# Substitutions in a minibinder against translation initiation factor IF-3

A lone arginine, set on a strand, stands out at this site on IF-3, a protein that helps bacteria begin translation. The site spans several strands, their loops and one face of a helix, and the binder is a helical protein of 76 residues. All structures and binding changes here come from computation, with none measured in the laboratory.

Target sequence: MKSIIANNEITAKTVRLVTEGASEVMAISKALTLAENQGLDLVVIGAGDEPAVKITDLNKYKYELKQAEKASLKKQRQNAVSIKEIQFNFGTQEHDLQIKAKSAEKFLDEGKHVHIVMKTSGRGTNASVIQANINAMESFVNRLGNVSYVQKVEFQGKKVTCTVKVK

Starting binder: SYEALYEFRVRIQELMEEAQSKKDYDPLAILYVTFPDSWREPNWREKLEGAVEKLSPELREKVRETIDYAEELLNQ

A model of the two together, with the target as the first chain:
């Protein structure tokens, strides 16, 4: 995973020692001696020809990094985004729309985003036809309850699409 | 709190990897070291300001956004 490079694992001849408010380039031997004199460790925090290093307690540093990563992964699992697709045609009958809406609601309840694709009537592209197809998509979205758009309703000729999530 | 530490550290490290000059790299490295040691203190933002002011204007704005987000997370 993320290995920490510290102490004798540092191969560079010179390092940039970073402290609060300052940085100083010095030989690796001097930086190691400074860490040893404090009873602490020398830890790499940034890559490069002259790696950035910090003097700190290695075990404490490792612990804090682990806790921070665990907190972030827990939040990512809570907010993990999976997108499920629901398709139907313009003019789909009410019963079939209810089935599609229930599927969409289930995905939304699971914390997923739903990408909705409605195939258009296949007639021309005059303004009233375009608006009718948009209205049909918006009507379907209104069935889903309290949602917000990740992608707004877009007419794309042969289809109308959007993506929604729980508000 | 550990979430704010993670988000700040990751974002600053990204900016350090993108930095084209030592003039920006050094203040970013100072921020990287300073925030983890000071975020529990009420004056933690003030401790970062010296390094923030040394950054180029574009990076300064990105870093201030990062600091604001970390503060938001700390206040949750």
């Amino acid at each position: 995973m993320k290995s920490i490079i510290a102490n004798n694992e540092i191969t560079a001849k010179t390092v940039r020692l970073v402290t609060e408010g300052a940085s100083e380039v010095m030989a690796i031997s001097k930086a190691l001696t400074l860490a040893e004199n404090q009873g602490l460790d020398l830890v790499v925090i940034g890559a490069g020809d002259e790696p950035a290093v910090k003097i700190t307690d290695l075990n404490k540093y490792k612990y804090e990094l682990k806790q921070a990563e665990k907190a972030s992964l827990k939040k990512q699992r809570q907010n993990a985004v999976s997108i499920k697709e629901i398709q139907f045609n313009f003019g789909t009958q009410e019963h079939d729309l209810q089935i599609k809406a229930k599927s969409a609601e289930k995905f939304l309840d699971e914390g997923k985003h739903v990408h909705i694709v409605m195939k258009t009537s296949g007639r021309g592209t005059n303004a009233s036809v375009i608006q009718a197809n948009i209205n049909a998509m918006e009507s379907f979205v209104n069935r889903l309850g309290n949602v917000s758009y990740v992608q707004k309703v877009e007419f794309q000729g042969k289809k109308v699409t959007c993506t929604v999530k729980v508000k | 709190s550990y979430e704010a530490l993670y988000e700040f550290r990751v974002r600053i490290q990204e900016l350090m990897e993108e930095a084209q000059s030592k003039k920006d790299y050094d203040p970013l490295a100072i921020l990287y070291v300073t925030f983890p040691d000071s975020w529990r203190e009420p004056n933690w933002r003030e401790k970062l300001e010296g390094a923030v002011e040394k950054l180029s204007p574009e990076l300064r704005e990105k870093v201030r956004e990062t600091i604001d987000y970390a503060e938001e997370l700390l206040n949750q």

At the start, binder helix 1 lies along the target helix, while helix 2 covers the strands and meets that arginine, target Arg16. Each mutant is made from and compared with the baseline, the best design so far.

Mutant 1. Arg40→Glu + Leu59→Ser is predicted to be tolerated, and the baseline stays. Neither binder position, one in a loop and one in helix 4, holds a lasting target contact before or after, which may explain the indifference.

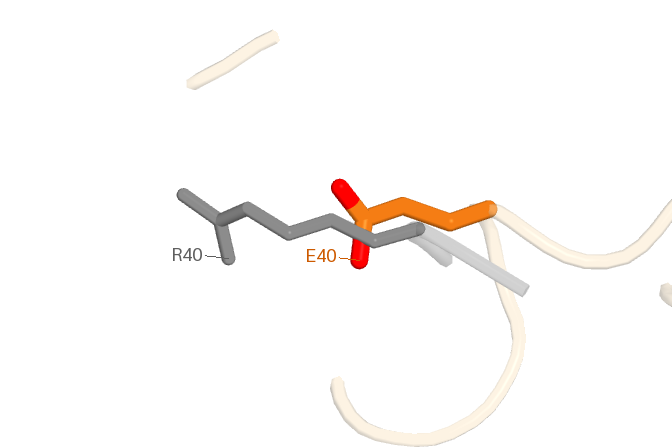
Arg40→Glu, with the old side chain gray and the new one orange; target residues, blue in close-ups, are too distant to appear. The close-ups each come from a single predicted structure, whose polar contacts are dashed; the text goes by what most predictions agree on, which may be fewer bonds.

Mutant 2. Ile30→Tyr + Gln76→Glu is predicted to weaken binding and is dropped. Binder Ile30, in helix 2, rests against target Gly21 and Ala22, while the binder's terminal Gln76 only grazes target Lys75. Tyrosine may be too bulky at position 30, but the mutant cannot be placed reliably, so its contacts are unknown.

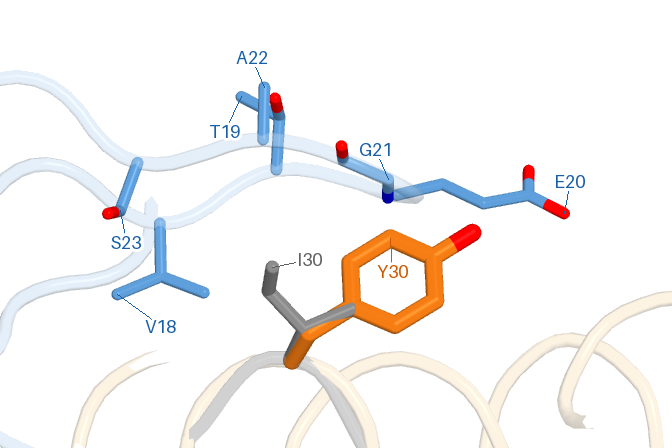
Ile30→Tyr, laid onto the baseline's pose, beside target Val18 through Ser23.

Mutant 3. Tyr2→Leu + Pro36→Phe is predicted to strengthen binding greatly and becomes the baseline. Leucine keeps tyrosine's contacts with target Gln67 and Ala68. In helix 2, where proline has no steady partner, phenylalanine reaches target Lys54, Tyr61, Glu64 and Leu65. Burying a ring between target strand and helix is the likelier source of the gain, although neither substitution is tested alone.

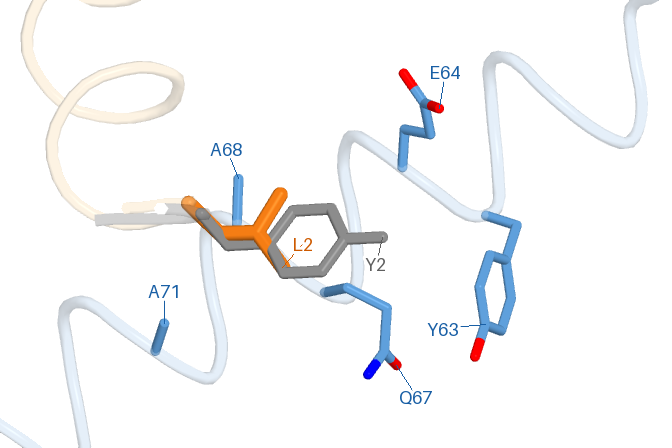
Tyr2→Leu near target Glu64, Gln67 and Ala68.

Mutant 4. Leu2→Glu + Glu7→Ser is computed to be neutral and is not kept. Binder position 2 retains target Ala68 but loses Gln67, and position 7 gives up a hydrogen bond to target Ser72. Neither of these lost helix 1 contacts seems essential.

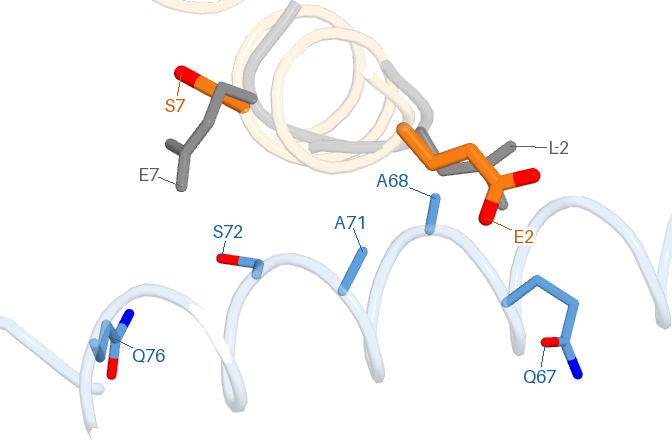
Leu2→Glu + Glu7→Ser with target Gln67, Ala68 and Ser72.

Mutant 5. Met16→His + Asp37→Ser is predicted to be severely damaging, so the baseline stands. Binder position 37 trades a salt bridge with target Lys54 for a hydrogen bond to target Glu20. Position 16 stays marginal, but binder Gln13 and Tyr25 lose bonds to the backbone of target Ile45 and Gly46. These losses may outweigh any relief from removing a negative charge near Glu20.

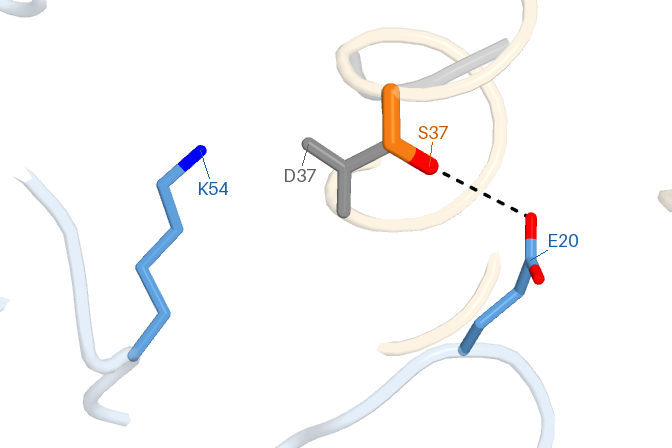
Asp37→Ser with target Glu20 and Lys54.

Mutant 6. Glu7→Tyr + Tyr25→Lys is computed to be highly unfavorable and is discarded. Binder Tyr25, in helix 2, lies against target Arg16, Ala47 and Ala52 and hydrogen-bonds to the backbone of Gly46, Ala47 and Ala52. Lysine merely brushes Arg16, which shares its charge. The binder shifts, and its new Tyr7 meets target Ile83 instead of Ser72. Tyr25 plausibly acts as an anchor, though either substitution could contribute.

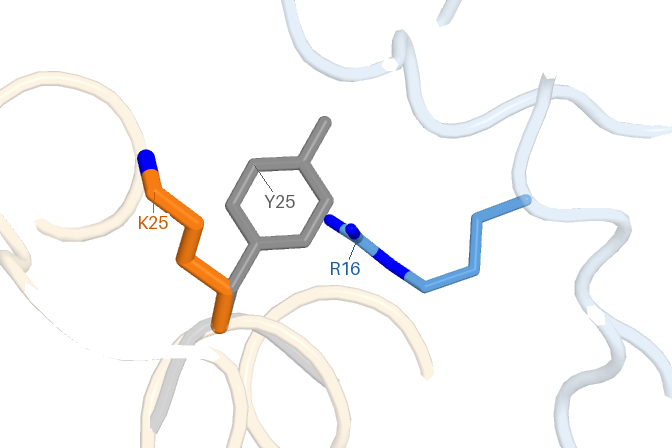
Tyr25→Lys beside target Arg16, with the old binder laid onto the new pose.

Mutant 7. Lys22→Arg + Phe36→Tyr leaves predicted binding about the same, and the baseline holds. Binder Tyr36 stays against target Lys54 and Tyr61, loses Leu65 and hydrogen-bonds to Glu64, suggesting that either ring serves. The binder's new loop arginine approaches the like-charged target Arg16 with no evident net cost.

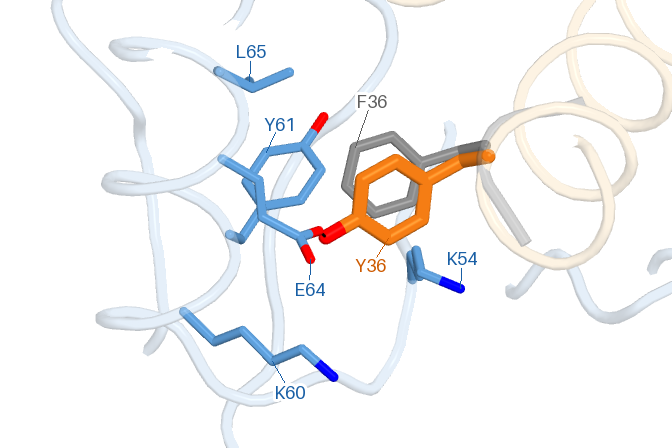
Phe36→Tyr among target Lys54, Tyr61, Glu64 and Leu65.

Mutant 8. Glu3→Ala + Ala29→Ile is predicted to weaken binding sharply and is set aside. Binder position 3 loses its salt bridge to target Lys75. Isoleucine presses on target Val18, Ile45 and Ala52, which alanine only skims, yet binder Gln13 and Tyr25 lose hydrogen bonds to the target backbone. The larger side chain may prop helix 2 away from the strands, so added contact need not mean a better fit.

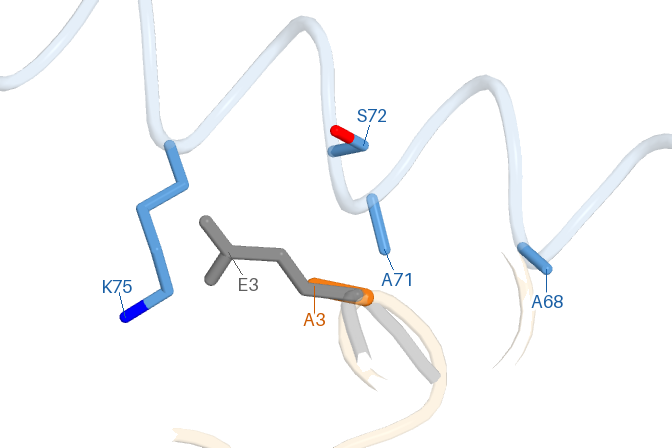
Glu3→Ala facing target Ala71, Ser72 and Lys75.

Mutant 9. Leu2→Tyr + Ala19→Asn is computed to be favorable and becomes the baseline. The restored binder Tyr2 keeps target Gln67 and Ala68 and also lies against Glu64, forming a hydrogen bond that leucine's side chain cannot make. Position 19 has no stable contact either way, although neighboring binder Gln20 now meets target Ala47. Tyrosine offers the more direct explanation, but an indirect role for asparagine remains possible.

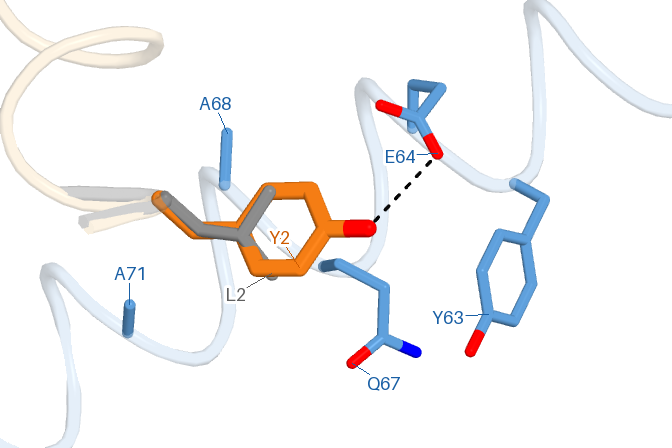
Leu2→Tyr alongside target Glu64, Gln67 and Ala68.

Mutant 10. With Leu5→Lys + Asp26→Lys, predicted binding weakens greatly, and the baseline stays. Binder Asp26 forms a salt bridge with target Arg16 and a hydrogen bond to Ser23; lysine forfeits both and sets a positive charge beside the arginine. Binder Lys5 pairs with target Glu64, but binder Tyr2 and Glu3 lose their hydrogen bond and salt bridge, respectively. Repulsion at Arg16 is probably part of the cost.

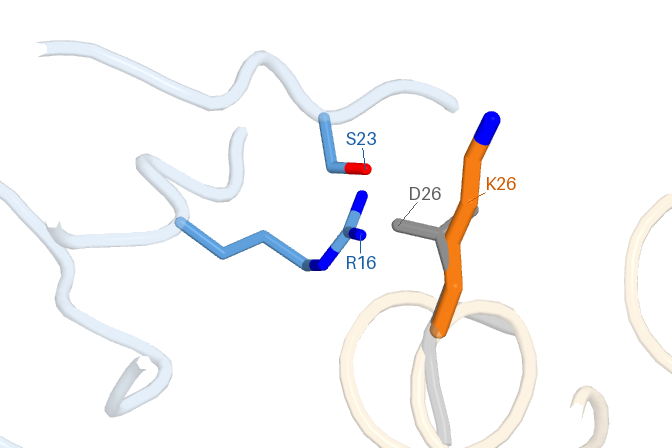
Asp26→Lys next to target Arg16 and Ser23.

Mutant 11. Thr34→Ile + Leu74→Met is predicted to be tolerated but is not carried forward. Binder Ile34 still touches target Glu20, without threonine's hydrogen bond to the Gly21 backbone. Binder Lys47 also loses its salt bridge to Glu20, so these polar links appear dispensable. Position 74, in helix 4, remains off the interface.

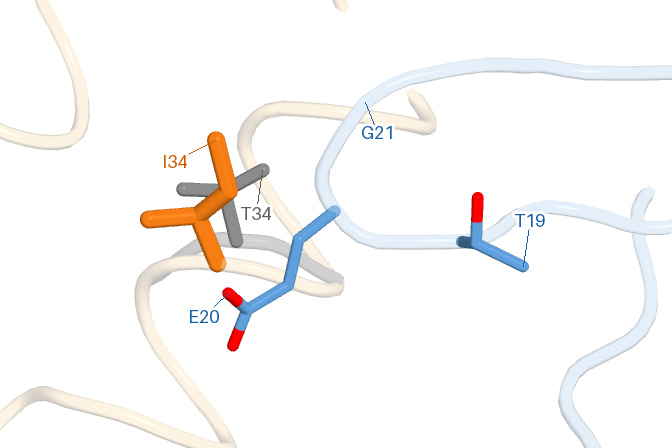
Thr34→Ile by target Thr19, Glu20 and Gly21.

Mutant 12. Phe36→Tyr + Gln76→His makes little computed difference, leaving the baseline in place. Both rings contact target Lys54, Tyr61 and Glu64, so the hydroxyl seems to add little. The binder's last residue loses only a glancing touch on target Lys75.

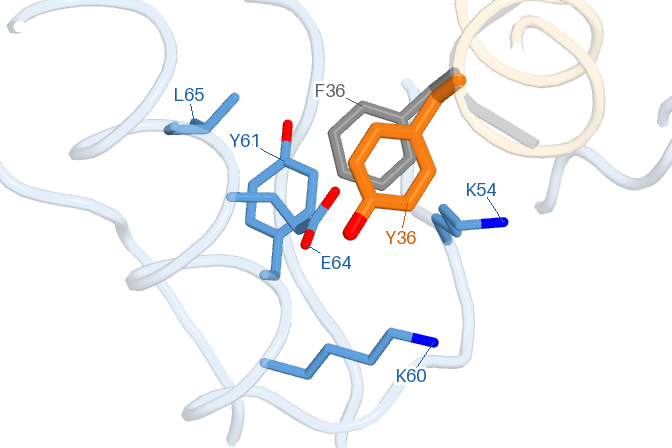
Phe36→Tyr with target Lys54, Lys60, Tyr61, Glu64 and Leu65.

Mutant 13. Glu7→Gln + Arg9→Val is predicted to be advantageous and becomes the baseline. Binder position 7 grazes target Ser72 before and after, and valine makes less contact with target Leu65 than arginine does, so these contacts do not explain the gain. A small resettling might: binder Phe36 exchanges target Lys54 for Leu65, and binder Glu3 trades its salt bridge with target Lys75 for a hydrogen bond to the Ser72 backbone.

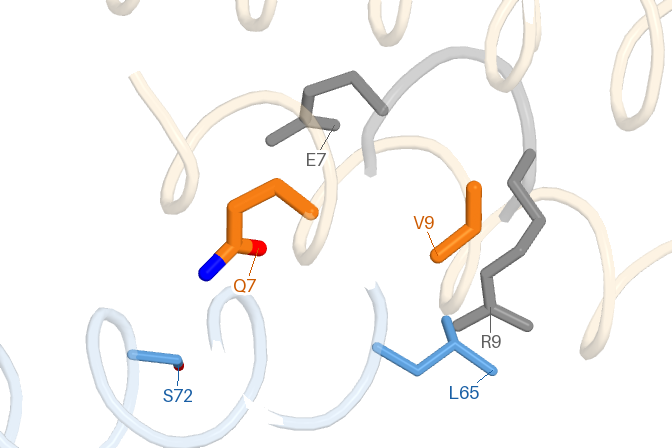
Glu7→Gln + Arg9→Val with target Leu65 and Ser72.

Mutant 14. Thr34→Ile + Ala70→Ile is computed to be neutral and is not retained. Binder position 34 again keeps target Glu20 while losing its bond to Gly21, further suggesting that the hydroxyl is optional. Position 70, in helix 4, has no steady target partner in either form.

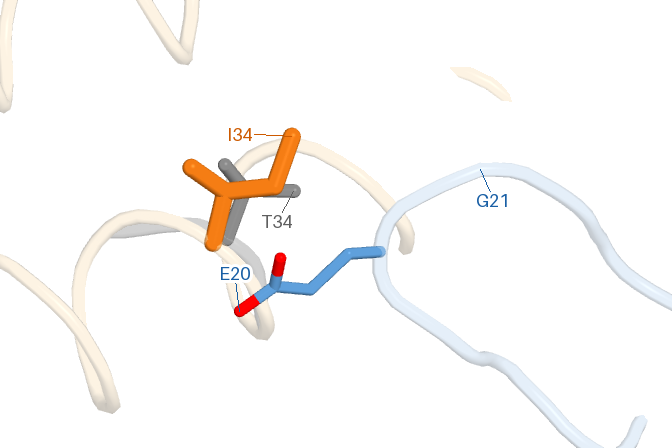
Thr34→Ile beside target Glu20 and Gly21.

Mutant 15. Leu5→Met + Asp26→Phe is predicted to be damaging and is dropped. Binder Met5 keeps target Glu64 and swaps Ala68 for Leu65. Phenylalanine leans on target Arg16 but cannot supply aspartate's salt bridge or its hydrogen bond to Ser23. Together with mutant 10, this points to a need for aspartate's polar contacts, although position 5 changes both times.

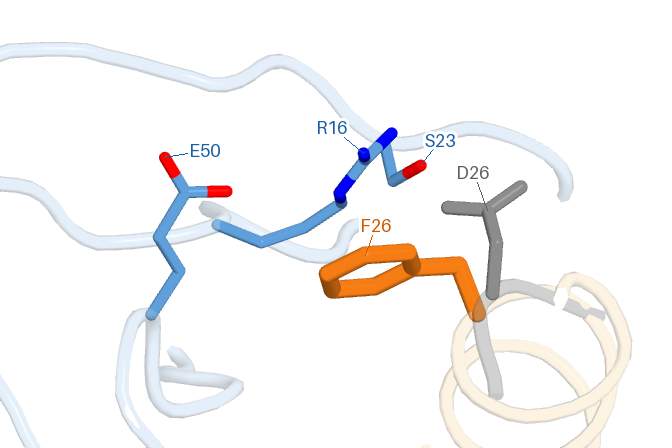
Asp26→Phe near target Arg16, Ser23 and Glu50.

Mutant 16. Gln20→Met + Phe36→Ser is computed to be unfavorable, and the baseline stands. Methionine preserves the binder loop's contacts with target Ala47 and Gly48. Serine gives up the ring's hold on target Tyr61, Glu64 and Leu65 and scarcely reaches Lys54, while binder Tyr32 no longer rests against Tyr61. The missing aromatic bulk is the likely cause.

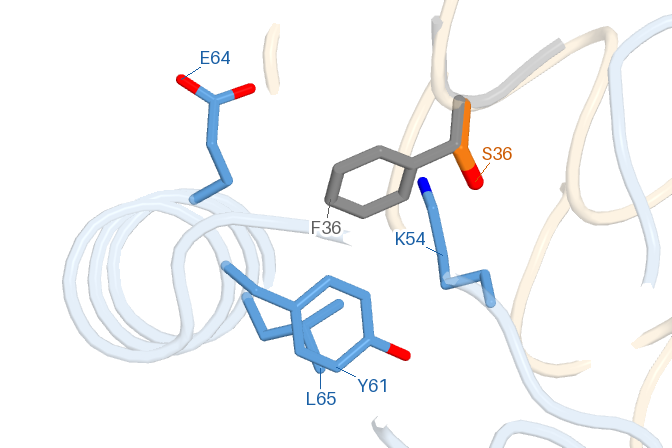
Phe36→Ser amid target Lys54, Tyr61, Glu64 and Leu65.

The best design overall is mutant 13, which differs from the start by Glu7→Gln + Arg9→Val + Ala19→Asn + Pro36→Phe. It is predicted to bind far better than the starting binder, and its interface is modelled with confidence.

Final binder: SYEALYQFVVRIQELMEENQSKKDYDPLAILYVTFFDSWREPNWREKLEGAVEKLSPELREKVRETIDYAEELLNQ

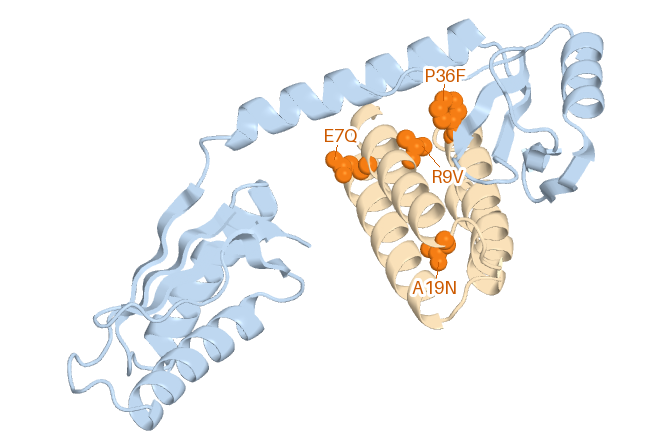
The final complex, with the target pale blue, the binder pale orange and the side chains that differ from the start as orange spheres.

The predictions favor an interface centered on binder helix 2, though paired substitutions make each assignment an inference. They favor phenylalanine or tyrosine at position 36, against target Tyr61 and its neighbors, and tyrosine at 25, bonding to the target backbone at Gly46, Ala47 and Ala52. Aspartates at 26 and 37 complement target Arg16 and Lys54, while a small residue at 29 and isoleucine at 30 appear to suit the close fit. On helix 1, they favor tyrosine at 2, reaching target Glu64, and glutamine at 7 together with valine at 9, with Glu3 retained. Position 34 accepts threonine or isoleucine. The changes to avoid, on these predictions, are lysine beside target Arg16, loss of either aspartate, extra bulk at 29 or 30, and a small side chain at 36.